Biochemist: The target is fatty acid-binding protein, liver-like isoform X1, from Dryophthorinae: MGLEGKYEEVKSEGFEAFFKALSAGRPEGQQPRGPPKTPNKSLSISINGDQVTVDRGEEFKPTYTLNKEVDVQGLGGKPVKTKAALAGDQLTVESTDENGTFKRVYALAGSELTVTYSSSKSGVPQATRVFKKL

The starting antibody Fv, numbered sequentially along each chain, is: VH: EVQLLESGGGLVRPGGSLRLSCAASEFNFGRGAMVWVRQAPGKGLEWVSAIYGDGGSTYYADSVKSRFTISRDNSKNTLYLQMNSLRAEDTAVYYCARSEGDTFFGYSLWGRGTLVTVSS VL: QSVLTQPPSVSAAPGQKVAVSCSGSSSDPDFFLVSWYQQLPGTAPKLLIYDNGYRASGIPDRFSGSKSGTSATLGITGLQTGDEADYYCGTQDFFRGGEVFGGGTRLTVL

This is the structural model for those sequences.
Amino acid sequence: MGLEGKYEEVKSEGFEAFFKALSAGRPEGQQPRGPPKTPNKSLSISINGDQVTVDRGEEFKPTYTLNKEVDVQGLGGKPVKTKAALAGDQLTVESTDENGTFKRVYALAGSELTVTYSSSKSGVPQATRVFKKL
Amino acid sequence: EVQLLESGGGLVRPGGSLRLSCAASEFNFGRGAMVWVRQAPGKGLEWVSAIYGDGGSTYYADSVKSRFTISRDNSKNTLYLQMNSLRAEDTAVYYCARSEGDTFFGYSLWGRGTLVTVSS
Amino acid sequence: QSVLTQPPSVSAAPGQKVAVSCSGSSSDPDFFLVSWYQQLPGTAPKLLIYDNGYRASGIPDRFSGSKSGTSATLGITGLQTGDEADYYCGTQDFFRGGEVFGGGTRLTVL
């Protein structure tokens, strides 16, 4: 029970449309491509007091301080204001800059963790990854 | 044969303005992303600005934000970079480039560049 | 300032292979897309690899790209003297917008 634990990806959906919408400029009617090579298959979550670490492997394991806005190092080392909230078996991580907001929602139901990715930019559909708890 | 051609470079004093143009010679721009990339003499590539879609979202490097404006005119098949308040560090060869439609990130077509020199 | 880290130079003999690295220091691996460019002396950049590992049109299969986490690698096998050039990686921030190039790697073929 609870978000803490180790997880293995069982499916992903919507990333092609997500990348297409964020990349802008696909000609209408072009065949979309699949997700980029080497998707991350594993995830683990650990909670220590108000600190939550989401370890995605591949040397990416951010630690969030619950209910506190912090700067997280973003693409190219630029800081991105980030806040995280935990409510029951749901962790919400929201990053914001001058161009909008990106949200990750980690929602556990039974042994199935659904991670939803969304953007505040108009016309960007959600993407999801589904994990099984190990 | 050149498919993208930059023009509008030249010598300008600090504080001055230039407008660069990038014209397609053998194809329609379509909806591919367009970018301006510059290279100071003897230095590496530096991204300057991008416009995605047919006039949609625009983005700028911090070093040029508020001073440069990217735009495109699909009826004229031309990309523009309006450069205001020019500084010596803006001296570079400016390339335009575009992505192909099925690529999420990568610029497959480049012009030959146009030189901008900002000097007293 | 580039925040994609590339070694300033690499070298190998003709016929050998070489790898050029490109490290993003804090990118989310799910959204780290890298392109690679070759710039021969006095010429505009030429796209080699897009979307981490797909070769651009006309690029021979001795050029390859791969990614692990926030690091990307351009591999070149069967080195030829004509491969002597500067190589750049680039990436896009899909959420903030904006792009960066690495500082470039000078490949010398002995």

Structural biologist: All the structures and outcomes here are computed predictions, untested by experiment.

Biochemist: Does light F31Y help or hurt?

Structural biologist: It is predicted to hurt. Light Phe31 sits among target Phe15, Phe18, Phe19, Phe102 and Tyr117, and the tyrosine variant cannot be placed reliably. Burying a hydroxyl in this aromatic cluster is probably costly.

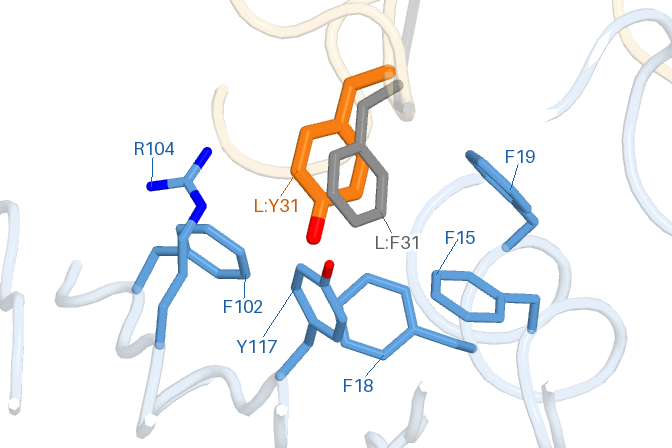
Light F31Y overlaid on the parent's pose, with the old side chain gray, the new one orange, and target residues including Phe18, Phe19 and Tyr117 blue. Each close-up shows one of several predicted models, with close polar atoms joined by dashes; the text counts only contacts that most of the models share.

Biochemist: If the parent acquires heavy Y59F, which way does binding move?

Structural biologist: Downward, the predictions say. Heavy Tyr59 hydrogen-bonds to target Lys121, and phenylalanine lacks the necessary hydroxyl. That may explain the loss, though the variant's pose is uncertain.

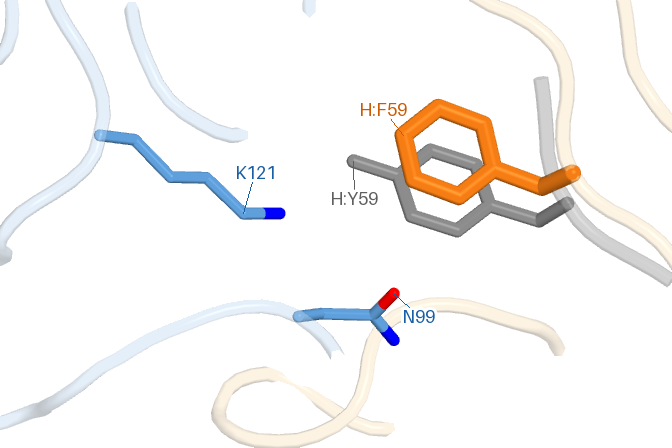
Heavy Y59F overlaid on the parent's pose, with target Asn99 and Lys121.

Biochemist: Would heavy E100D make binding weaker or stronger?

Structural biologist: Stronger, as modelled, so this design becomes the parent. Heavy Glu100 has no consistent target contact, while the shorter aspartate just grazes target Gly25, and heavy Phe104 loses contact with target Arg26. These changes don't explain the gain.

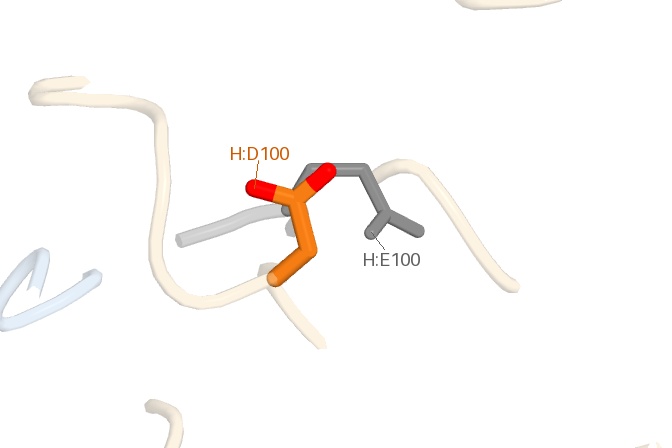
Heavy E100D, with no target residue near enough to draw.

Biochemist: Do heavy G53K, light D30S and light F95L together help or hurt?

Structural biologist: They hurt predicted binding badly, leaving no dependable pose. In the parent, heavy Gly53 brushes target Ala24 and Arg26, light Asp30 forms salt bridges with target Arg56 and Arg129, and light Phe95 rests on target Phe102. Crowding, lost charge pairing or the missing ring could each contribute.

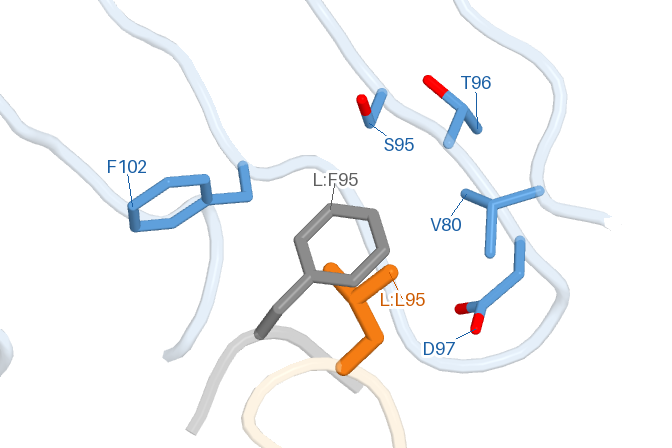
Light F95L overlaid on the parent's pose, with target Val80, Asp97 and Phe102.

Biochemist: Suppose the parent takes heavy S99F. Where does binding go?

Structural biologist: Downward, by prediction. Heavy Ser99 lightly touches target Ala24 and Gly25. The new pose is unclear, but there may be too little room for a ring.

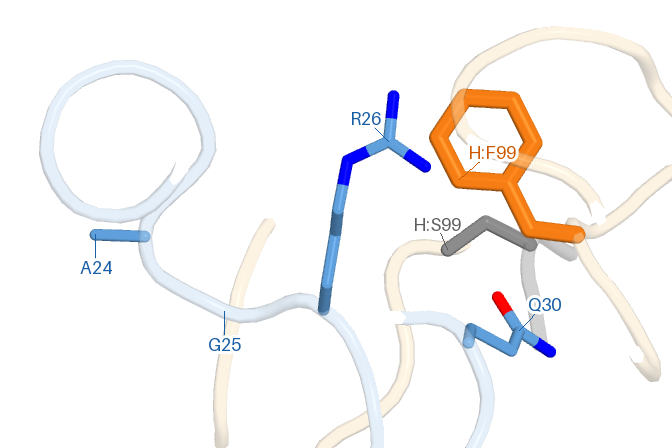
Heavy S99F with target Ala24, Gly25, Arg26 and Gln30.

Biochemist: Is the heavy F104V design weaker or stronger?

Structural biologist: Much weaker in the model, with no settled pose. Heavy Phe104 lies against target Phe19, Lys20, Ser23 and Arg33. Valine is also hydrophobic, but probably too short to span that surface.

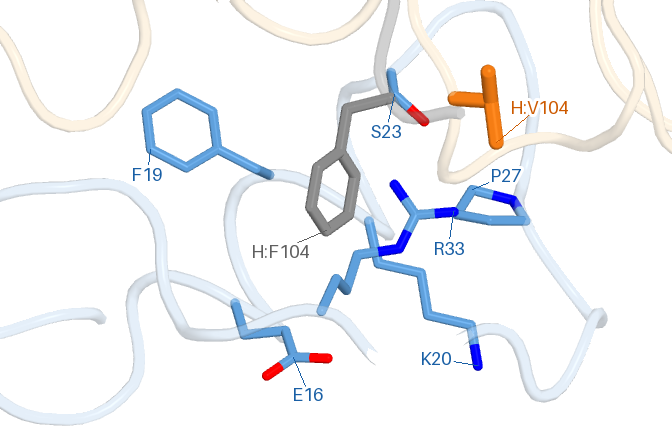
Heavy F104V overlaid on the parent's pose, with target Phe19, Lys20, Ser23 and Arg33.

Biochemist: Does light D28E help or hurt?

Structural biologist: It is expected to hurt. Light Asp28 contacts target Phe60 and forms a salt bridge with target Arg104. Glutamate keeps the charge, yet the pose becomes uncertain, suggesting that length matters too.

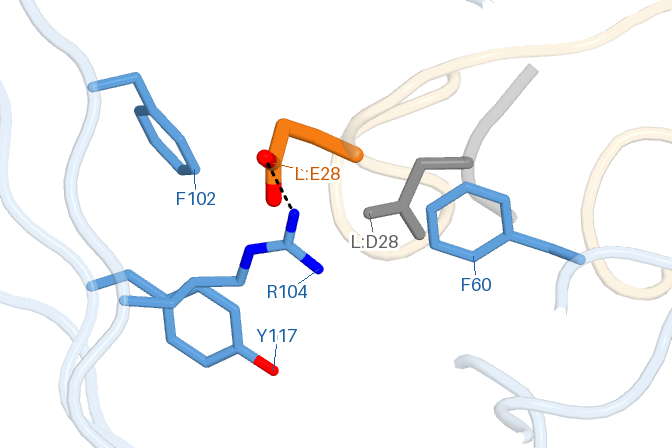
Light D28E with target Phe60, Phe102, Arg104 and Tyr117.

Biochemist: Which direction would heavy F104E take binding?

Structural biologist: Steeply downward, as computed, again without a trustworthy pose. Glutamate puts a charge where the ring meets target Phe19. Since valine also does poorly, losing the broad aromatic face is the likely common cause.

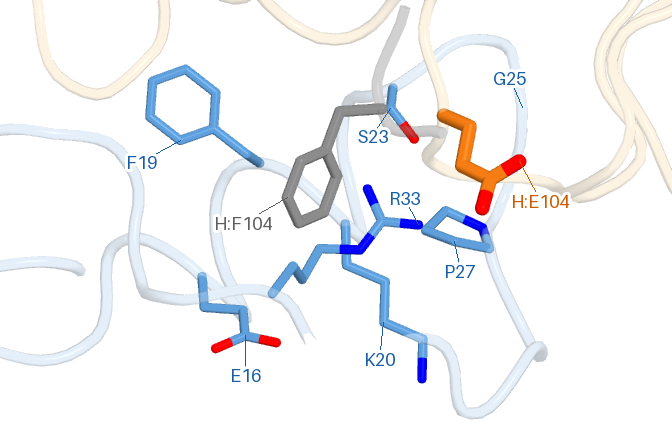
Heavy F104E overlaid on the parent's pose, with target Glu16, Phe19, Lys20 and Arg33.

Biochemist: Weaker or stronger with heavy D102S?

Structural biologist: Predicted to be much stronger, making this the new parent. Heavy Asp102 has a backbone hydrogen bond with target Arg33, whereas serine only skims target Pro27. Heavy Phe104 gains a backbone-to-backbone hydrogen bond with target Gly25, while light Asp30 loses its hydrogen bond to target Tyr117. A small, neutral residue may let the heavy CDR3 loop settle better.

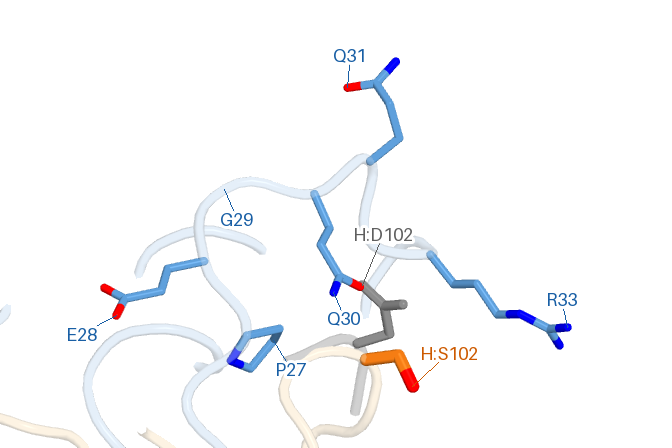
Heavy D102S with target Pro27, Glu28 and Arg33.

Biochemist: Is heavy A33V a help or a hindrance?

Structural biologist: A large predicted hindrance. Heavy Ala33 nestles against target Ala24, but valine holds no steady contact. Heavy Asp54, Tyr59 and Phe104 also lose contacts with target Arg26, Lys121 and Ser23, respectively. The branched side chain may push the surfaces apart.

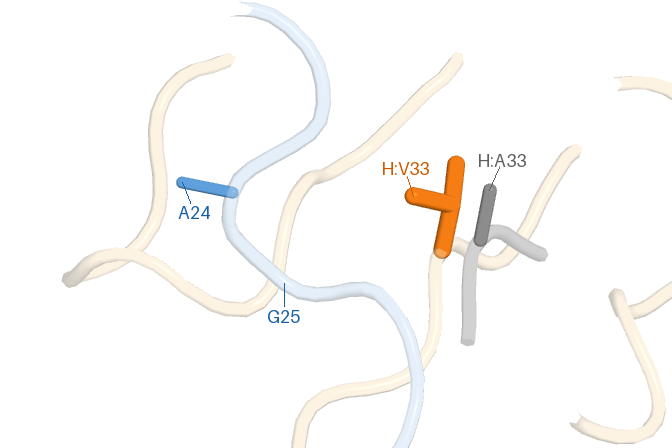
Heavy A33V with target Ala24 and Gly25.

Biochemist: If the parent acquires heavy S102M, light Y50I and light F95L, how does binding move?

Structural biologist: Far downward in the predictions, with the pose unresolved. In the parent, heavy Ser102 and light Tyr50 only graze target Pro27 and Arg33, respectively, while light Phe95 meets target Phe18 and Phe102. Both designs containing light F95L fare badly, but neither isolates it.

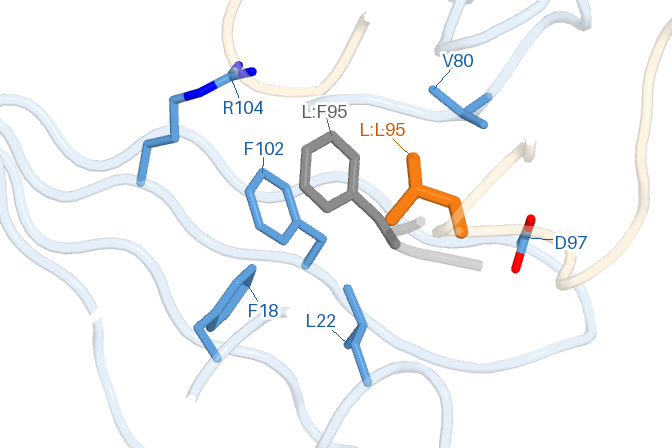
Light F95L with target Phe18, Leu22, Val80 and Phe102.

Biochemist: Would heavy G32E, A33I and G53D make a weaker or stronger binder?

Structural biologist: A far weaker one is predicted. The small original residues face target Ala24, Gly25 and Arg26. No reliable pose emerges and no single swap can be blamed, but added bulk and charge plausibly prevent that close approach.

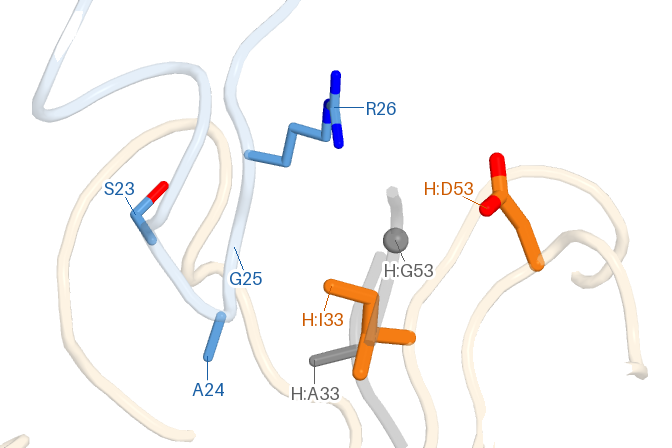
Heavy G53D and A33I overlaid on the parent's pose, with target Ser23 through Arg26.

Biochemist: Do light S27M, L33I and G97N help or hurt?

Structural biologist: They help greatly in the model, and all three carry forward. Light Ser27 only brushes target Phe60, whereas methionine lies against target Gly74 and Gly76. Light residue 33 trades target Pro36 for Phe19, and light Asn97 hydrogen-bonds to target Lys121, where glycine has no lasting contact.

The pose also shifts. Heavy Phe105 gains target Phe19 and Leu22, and heavy Phe104 gains target Glu16, while heavy Tyr59 gives up its bond to target Lys121. Fuller hydrophobic packing may explain the gain, but the credit belongs to the set.

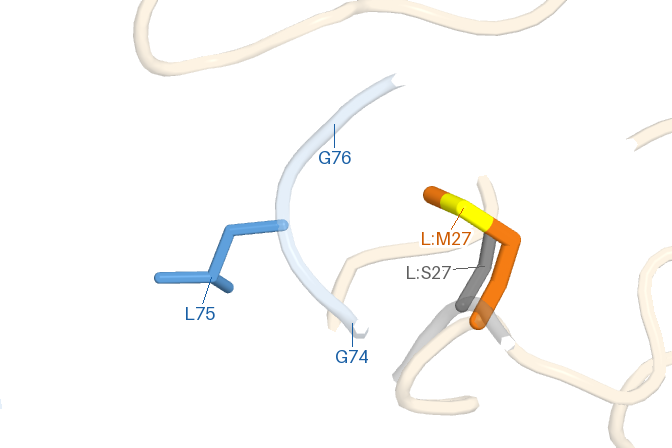
Light S27M with target Gly74, Leu75 and Gly76.

Biochemist: Where would binding go with heavy R31S, heavy A33H and light N52S?

Structural biologist: Sharply downward, as predicted. Heavy Ala33 both touches target Ala24 and shares a backbone hydrogen bond with it, while histidine keeps only a glancing contact. Heavy residue 31 stays peripheral. Light Ser52 meets target Pro36 more closely than asparagine does, but heavy Phe105 loses target Phe19, Leu22 and Ser23. This fits a size limit at heavy position 33, though the other swaps may contribute.

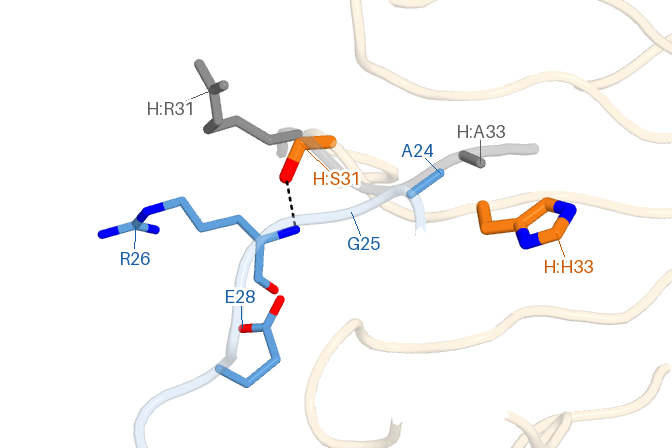
Heavy R31S and A33H with target Ala24, Gly25, Arg26 and Glu28.

Biochemist: Is a design with light I33V, N52H and F94I weaker or stronger?

Structural biologist: Expected to be much weaker. Light Val33 keeps target Phe19, and light His52 rests on target Pro36. Light Ile94 retains target Leu22 and Leu75, but loses the ring's contacts with target Phe19 and Phe102, along with backbone hydrogen bonds to target Leu75 and Lys121. Heavy Phe105 also leaves target Leu22 and Ser23. The lost ring is a plausible cause, untested alone.

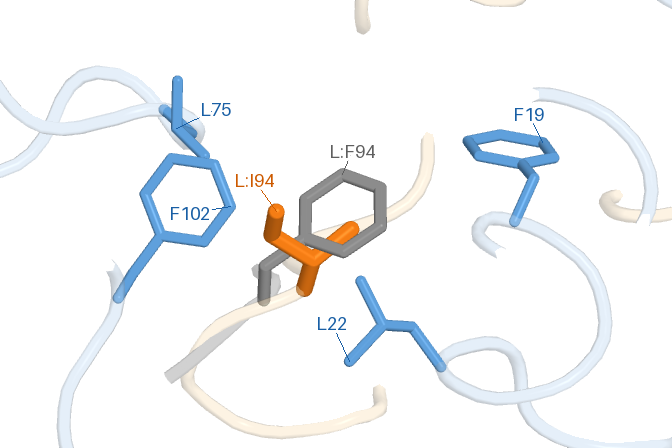
Light F94I with target Phe19, Leu22, Leu75 and Phe102.

Biochemist: Does light D30S alone help or hurt?

Structural biologist: It hurts modelled binding severely. Light Asp30 pairs with target Arg56 and Arg129 and, in this parent, again hydrogen-bonds to target Tyr117. Serine manages only a hydrogen bond to target Arg56. The pose shifts, and although light Asp28 picks up that arginine, heavy Lys65 loses its salt bridge with target Glu98 and heavy Phe105 leaves target Phe19. A neutral hydroxyl apparently cannot replace a carboxylate serving both arginines.

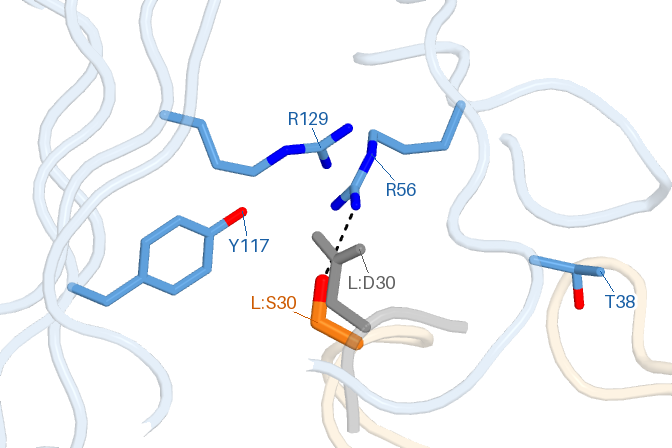
Light D30S with target Thr38, Arg56, Tyr117 and Arg129.

Biochemist: Which design is best overall?

Structural biologist: The one carrying heavy E100D and D102S with light S27M, L33I and G97N, predicted to bind far better than the start: VH: EVQLLESGGGLVRPGGSLRLSCAASEFNFGRGAMVWVRQAPGKGLEWVSAIYGDGGSTYYADSVKSRFTISRDNSKNTLYLQMNSLRAEDTAVYYCARSDGSTFFGYSLWGRGTLVTVSS VL: QSVLTQPPSVSAAPGQKVAVSCSGSSMDPDFFIVSWYQQLPGTAPKLLIYDNGYRASGIPDRFSGSKSGTSATLGITGLQTGDEADYYCGTQDFFRNGEVFGGGTRLTVL

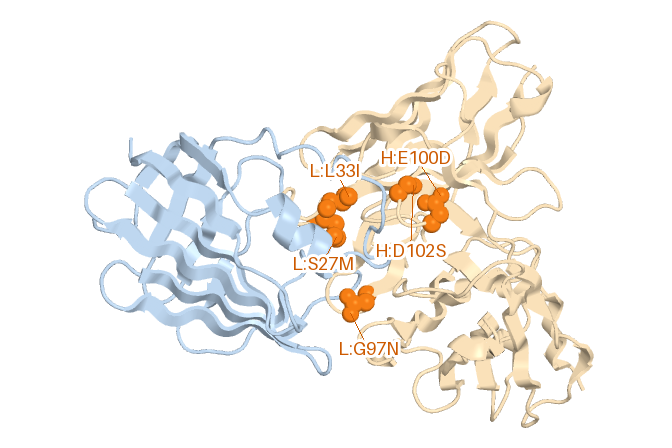
The final complex, with the target pale blue, the binder pale orange and side chains that differ from the start as orange spheres.

Biochemist: What does this target want from a binder?

Structural biologist: The predictions favor phenylalanines at light 31, 94 and 95 and heavy 104 and 105, together covering target Phe18, Phe19, Leu22, Leu75 and Phe102. Single swaps support this at light 31 and heavy 104. They also favor aspartates at light 28 and 30, the first facing target Arg104 and the second target Arg56 and Arg129.

Near target Ala24 through Pro27, small residues do best: heavy Ala33, Ser99 and Ser102, with the shorter acid at heavy 100. Light Met27, Ile33 and Asn97 are favored as a group, with the asparagine giving target Lys121 a hydrogen-bond partner.

The predictions argue against adding bulk beside that target loop, shrinking the central rings or making them polar, and lengthening light Asp28 or neutralizing light Asp30.